A glutamate on a loop near the N-terminus of the target, a HIT domain-containing protein, accepts hydrogen bonds from several side chains of the starting nanobody. Beside it lies a hydrophobic patch. All structures and outcomes here come from computation, not from measurements of binding.

Target: MDDCVFCRVVKGEEKAEIIRKTENFIVFKDINPQAAIHFLIVPTSHIKDITEIKDELWKEIKDVSVLLAREKSLKGFKLIHNAGDAAAIPHMQVHFLGDVTPERAT

Starting nanobody: QVQLVESGGGLVQPGGSLRLSCAASGFTISDDYMTWVRQAPGKGPEWIAVISTRGHTYRTDSTKGRFTISRDNAKNTLYLQMTSLKPEDTALYYCAKGFSFGGLPLYRGPGTQVTVSS

Computed backbone of the complex, before any changes:
Amino acid sequence: MDDCVFCRVVKGEEKAEIIRKTENFIVFKDINPQAAIHFLIVPTSHIKDITEIKDELWKEIKDVSVLLAREKSLKGFKLIHNAGDAAAIPHMQVHFLGDVTPERAT
Amino acid sequence: QVQLVESGGGLVQPGGSLRLSCAASGFTISDDYMTWVRQAPGKGPEWIAVISTRGHTYRTDSTKGRFTISRDNAKNTLYLQMTSLKPEDTALYYCAKGFSFGGLPLYRGPGTQVTVSS
């Protein structure tokens, strides 16, 4: 979709530092990282969020997240997905935040 | 040192137009995403328009067709052209360096007030 920043990243029409690309998803660095390691895992199809993802792709996202953690020798990481009105962009993304520690409100 | 200074705000009647400017220093504005964000009294910040390093623009539905982001790389200046202004557009408008795909940018200016009332 021409008015979607992630669709343009998938097509190579926006500048991005690509970590991995498969037929079904792309992994690239967040341009303004919120942690020492901050990647975005984004489906190549324009699906809005986790409510539209197929099980096979969800498993692939899980598998690549574990692989990224192992390759970076991370002792801890977070996966964050904002769905529905919590999402700033209606194209699904999973944030991978590496080299992080627990922050608990309680 | 990254600095952003907004200007061009003010009081305007409904239906009016304003052009906001953001003078940037300490970095080249075409090397990063640039964002306009607004914050109305008592509300959280809302991004409204983004321009990518390659010059593609993105905007939210709330300002669809009324606000246009642009930049002048020679002047290192970001712009927001606002038309058909409504009372609900009243807010502090600020520009920001970057666009976090999961949140708001880290570097921003102090903002310029836009007030739309009759």
């Amino acid at each position: 979709m021409d008015d979607c920043v992630f669709c343009r990243v998938v097509k190579g029409e926006e500048k991005a530092e690509i970590i991995r690309k498969t037929e079904n998803f792309i992994v690239f660095k967040d341009i303004n990282p919120q942690a020492a390691i901050h990647f975005l895992i984004v489906p190549t199809s324009h699906i809005k969020d986790i409510t539209e993802i197929k099980d096979e792709l969800w498993k692939e996202i899980k598998d690549v997240s574990v692989l990224l953690a192992r390759e970076k020798s991370l002792k801890g990481f977070k996966l964050i997905h904002n769905a529905g009105d919590a999402a700033a962009i209606p194209h699904m993304q999973v944030h991978f935040l590496g080299d992080v520690t627990p922050e608990r409100a309680t | 040192q990254v600095q952003l200074v907004e200007s061009g705000g003010g009081l305007v009647q409904p239906g009016g137009s304003l052009r906001l400017s953001c003078a940037a220093s300490g970095f080249t504005i075409s090397d990063d995403y640039m964002t306009w964000v607004r914050q109305a009294p008592g509300k959280g910040p809302e991004w409204i328009a983004v321009i990518s390093t390659r010059g593609h623009t993105y905007r939210t539905d709330s300002t669809k067709g009324r606000f246009t982001i642009s930049r002048d790389n020679a002047k290192n200046t970001l712009y927001l052209q606002m038309t058909s202004l409504k009372p609900e557009d009243t807010a502090l408008y600020y520009c920001a360096k970057g666009f976090s795909f999961g949140g708001l940018p880290l570097y921003r200016g102090p903002g310029t007030q836009v007030t739309v009332s009759s």

Numbering runs sequentially along each chain, not by an antibody scheme, and every change is to the binder. The glutamate is target E14, which faces the binder's CDR2, while CDR3 meets the patch at target V5, F6, L40 and I89.

In CDR3, binder F101 rests on that patch and makes a backbone hydrogen bond to target D30. Binder L104 grazes target Q34, and binder P105 has no lasting contact. Is the joint effect of F101Y, L104D and P105K enhancing, neutral or detrimental?

Prediction: Enhancing, and this variant becomes the incumbent, the design on which further changes are made. Y101 lies against target F6, I31, L40 and I89, D104 settles against target Q34, and K105 brushes target N32. Polar side chains may suit those two amides, but no single change can take the credit.

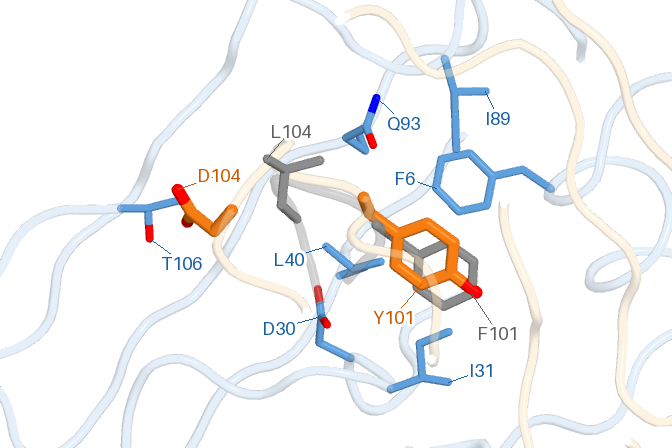
F101Y and L104D near target F6, I31, L40 and I89, with old side chains gray, new ones orange and target residues blue. Only one of the repeated predictions is pictured each time, with dashes for its possible hydrogen bonds; the description keeps to bonds found in a majority of the models.

In CDR2, binder S52 and Y58 hydrogen-bond to target E14, and Y58 also covers target D3, C4, V5 and R8. Binder R54 bonds to the backbone of target G12 and E13. Would you expect S52T, R54S and Y58L together to destabilise the complex?

Prediction: Yes, it is likely much destabilised. No reliable binding arrangement emerges. Disruption of the hydrogen bonds to the glutamate's loop is a plausible cause.

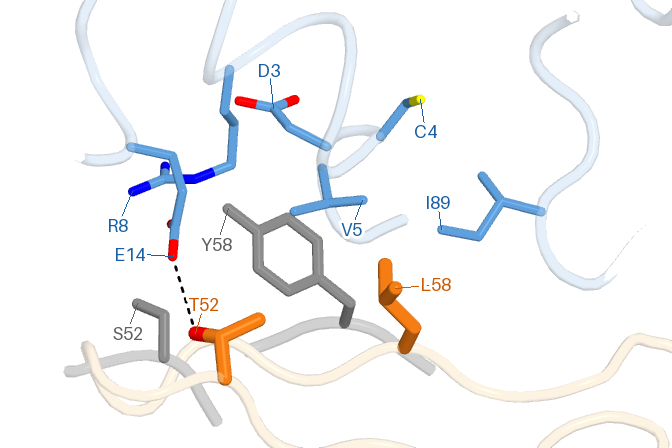
Y58L and S52T near target V5, R8 and E14.

Besides its bonds to the backbone, binder R54 lies along target E13, E14 and K15. Is R54H alone deleterious to binding?

Prediction: Yes, severely, and the binder cannot be placed with confidence. Histidine is shorter and mostly uncharged, so it probably lacks arginine's reach and its attraction to this glutamate-rich loop.

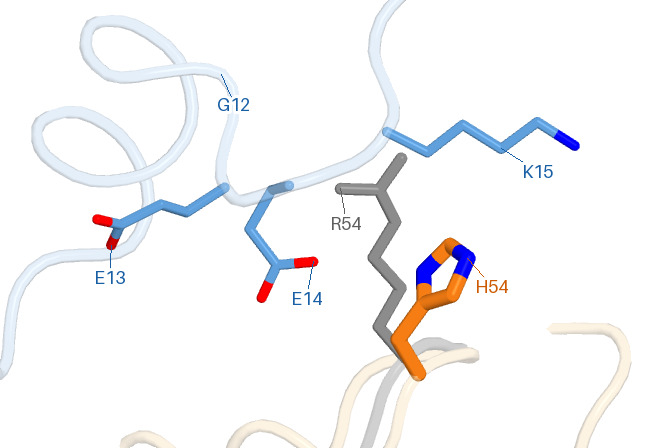
R54H overlaid on the incumbent's pose beside target G12 through K15.

Binder Y58 spans target R8 and E14, S100 skims target N32 and A88, and Y101 sits on the hydrophobic patch. Does a variant with Y58S, S100K and Y101I gain or lose affinity?

Prediction: It loses a great deal, leaving no trustworthy contacts to inspect. Removing rings from both CDR2 and CDR3 may be enough, and the lysine's part is unknown.

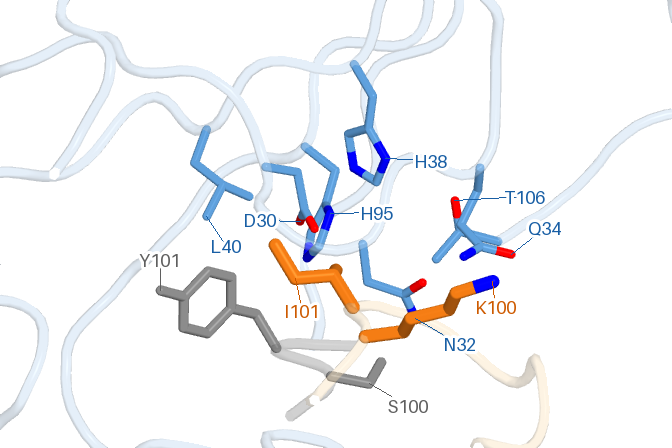
Y101I and S100K overlaid on the incumbent's pose near target N32, L40 and H95.

Binder Y58 lays its ring over target C4, V5 and R8 while bonding to target E14. With Y58A alone, is binding tightened or loosened?

Prediction: Greatly loosened, by the look of it, with no dependable pose. A methyl group presumably replaces neither the ring's surface nor its hydrogen bond.

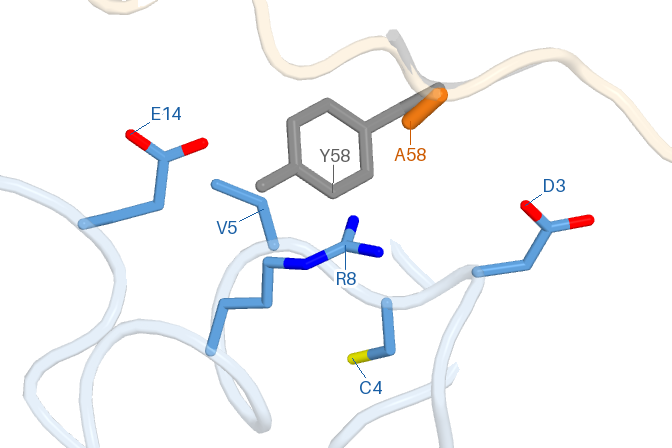
Y58A overlaid on the incumbent's pose beside target C4, V5, R8 and E14.

Binder H56, also in CDR2, touches target R8 and hydrogen-bonds to target E14 and the E13 backbone. Is binding better after H56T, or not?

Prediction: Not better, but far worse, and the binder's placement is uncertain. Threonine can form hydrogen bonds, but is probably too short to bridge the same partners.

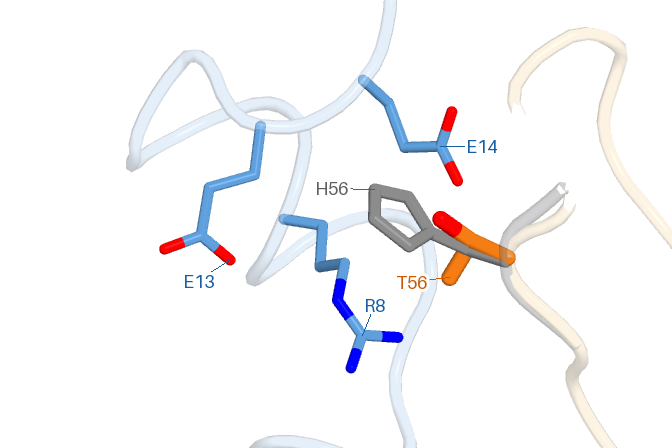
H56T overlaid on the incumbent's pose beside target R8, E13 and E14.

Binder Y33, in CDR1, leans on target I31, while Y101 occupies the patch and D104 meets target Q34. How would you classify Y33S, Y101F and D104Y together: enhancing, neutral or detrimental?

Prediction: Strongly detrimental, without a credible model of the complex. Serine may leave target I31 poorly covered, though either of the other changes could contribute.

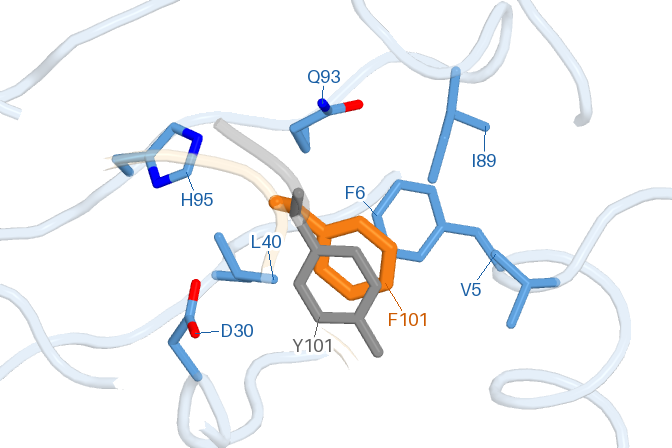
Y101F near target V5, F6, L40 and I89.

Binder Y33 has target I31 as its only steady partner. Would you expect Y33F to destabilise the complex?

Prediction: No, the complex is likely stabilised, and Y33F joins F101Y, L104D and P105K in the incumbent. F33 touches target E14 as well as I31, and binder F99 now reaches I31 too. Shedding the hydroxyl may let both rings fit more closely around this nonpolar side chain.

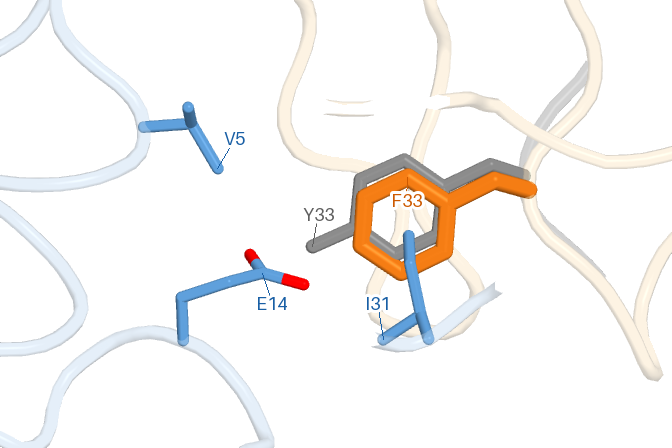
Y33F beside target V5, E14 and I31.

In the new incumbent, binder Y58 still bonds to target E14, and S100 lightly touches target N32 and A88. Binder Y101 contacts target V5, F6, F28, I31, L40 and I89. Is the combination of Y58K, S100R and Y101K deleterious to binding?

Prediction: Yes, highly deleterious, and no convincing pose is found. Flexible, charged side chains probably substitute poorly for the two rings, although the three effects cannot be separated.

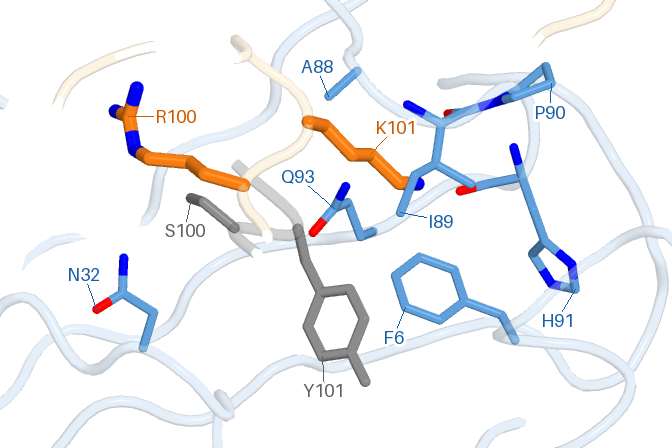
Y101K and S100R overlaid on the incumbent's pose near target F6, N32, A88 and I89.

While its ring covers the patch, binder Y101 bonds through its backbone to target Q93. Does the Y101T variant gain or lose affinity?

Prediction: It loses affinity heavily. T101 touches target A88 and I89 and hydrogen-bonds to target Q93 and H95, but leaves the rest of the patch, and binder F99 loses target I31. The polar bonds apparently cannot repay the lost hydrophobic contact.

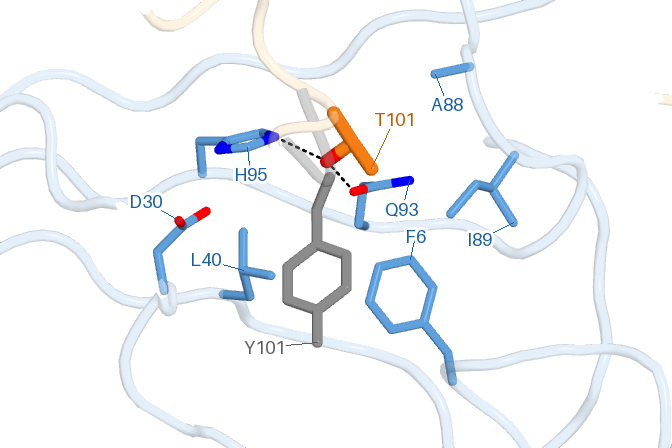
Y101T near target A88, I89, Q93 and H95.

The target side chains around binder Y101, including F6, F28 and L40, are largely nonpolar. With Y101K alone, is binding tightened or loosened?

Prediction: Much loosened, it seems, and the geometry is unresolved. Lysine has length but no flat face, and burying its charge here is probably costly.

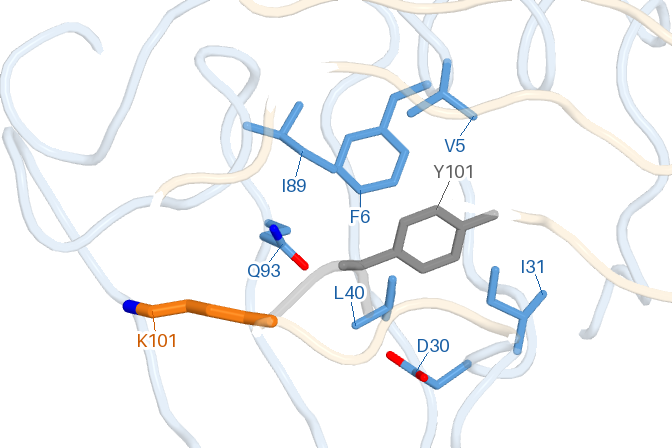
Y101K overlaid on the incumbent's pose near target F6, I31, L40 and I89.

Binder Y101 brings a hydroxyl as well as a ring to that same patch. Is binding better after the reversion Y101F, or not?

Prediction: No, it is far worse. F101 keeps no stable contact with the target, and binder F33 trades target E14 for V5. The hydroxyl may help seat the ring, but it has no identified bonding partner, so the contacts do not explain why it matters.

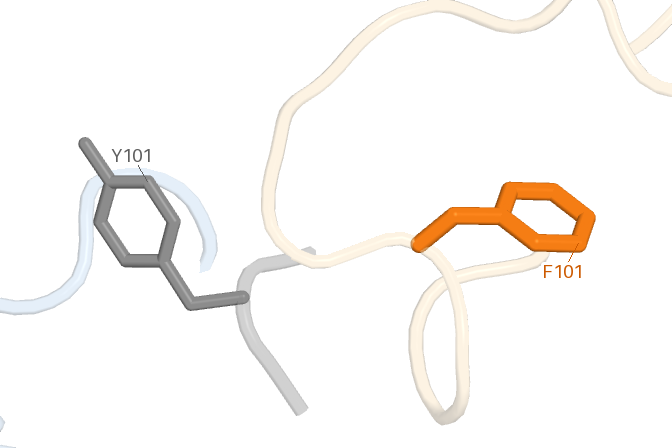
Y101F with the incumbent overlaid on the variant's pose, and no target residue near enough to draw.

Binder Y58 rests against target C4, V5 and R8 and donates a hydrogen bond to target E14. Is Y58F enhancing, neutral or detrimental?

Prediction: Sharply detrimental, with no reliable pose. Only the hydroxyl is removed, which suggests that the bond to E14 is central and that a ring alone is insufficient.

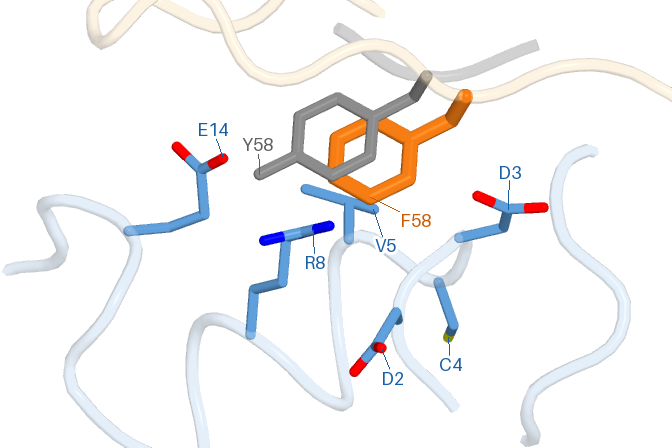
Y58F beside target C4, V5, R8 and E14.

Binder F33 fits against target E14 and I31. Would you expect F33V to destabilise the complex?

Prediction: Yes, likely by a wide margin, and the new contacts cannot be established. Valine is hydrophobic too, but probably cannot fill the space that phenylalanine or tyrosine occupies.

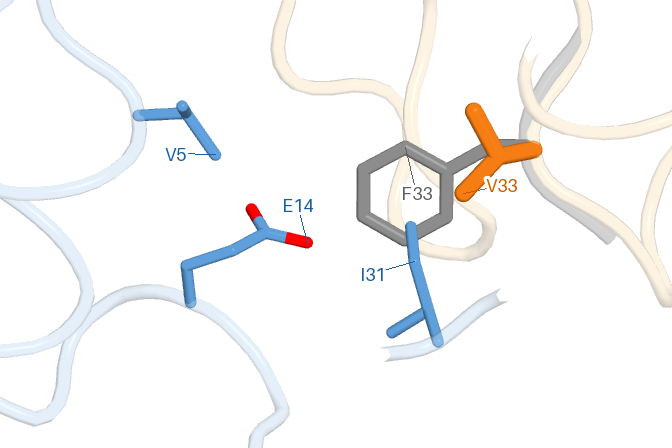
F33V overlaid on the incumbent's pose beside target V5, E14 and I31.

Binder F33 and Y101 both touch target I31, and binder D104 adjoins target Q34. Are F33Y, Y101F and D104G together deleterious to binding?

Prediction: Yes, very much so. Y33 meets target V5 and I31, F101 retains only target F6 and L40 from the patch, and G104 scarcely reaches target Q34. Binder H56 also loses its bond to the target E13 backbone. Both reversions are unfavorable in single-change comparisons, so glycine need not be to blame.

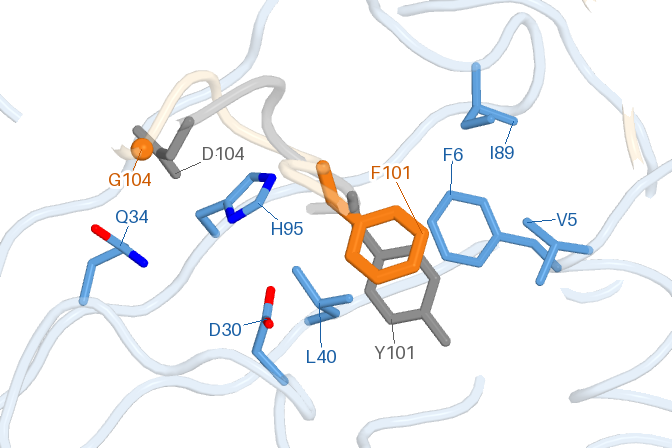
Y101F and D104G near target F6, Q34 and L40.

Binder Y101 reaches across the patch, including target V5, F28 and L40. Does the Y101L variant gain or lose affinity?

Prediction: It loses much of it. L101 touches only target F6 and I89, and a new hydrogen bond from binder D104 to target Q34 does not compensate. Hydrophobicity without tyrosine's shape and reach seems inadequate.

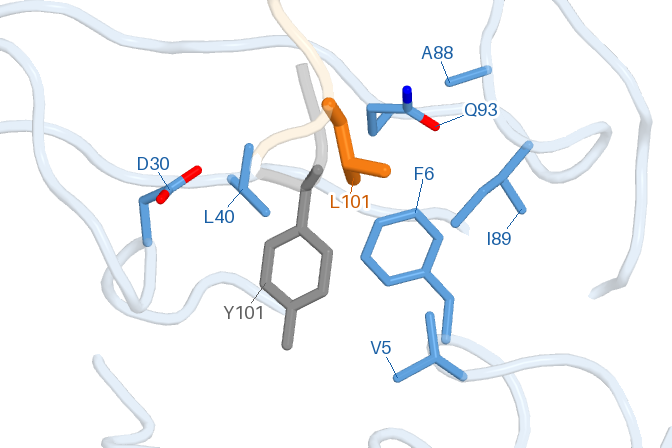
Y101L near target F6, L40 and I89.

The best design overall carries Y33F, F101Y, L104D and P105K. Its interface is modelled with confidence, and it is predicted to bind far better than the starting nanobody.

Final nanobody: QVQLVESGGGLVQPGGSLRLSCAASGFTISDDFMTWVRQAPGKGPEWIAVISTRGHTYRTDSTKGRFTISRDNAKNTLYLQMTSLKPEDTALYYCAKGFSYGGDKLYRGPGTQVTVSS

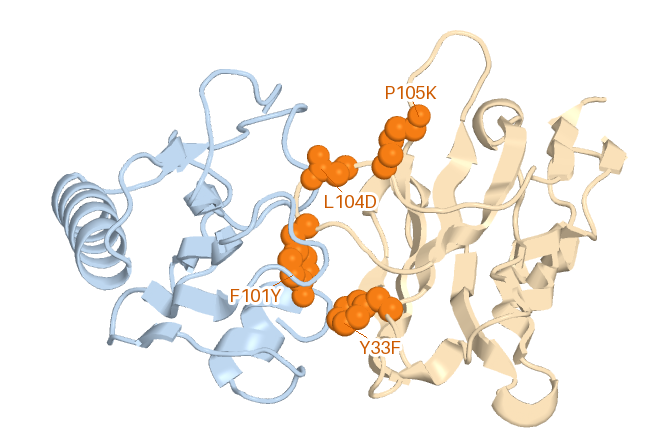
The final complex, with the target pale blue, the binder pale orange and the changed side chains as orange spheres.

The predictions favor a binder that holds the glutamate's loop with hydrogen bonds and covers the neighboring patch with rings. In CDR2, that means Y58 bonding to target E14, with R54 and H56 reaching the target E13 backbone. Binder S52 also bonds to E14, though it is never tested alone. On the hydrophobic side, they favor tyrosine specifically at binder position 101, and phenylalanine at 33 beside target I31. Binder D104 and K105 are compatible with the polar rim, but their separate value is unknown. The changes to avoid are shortening binder residue 54 or 56, replacing the ring at 33, 58 or 101 with a small, aliphatic or charged side chain, and removing the hydroxyl from Y58 or Y101.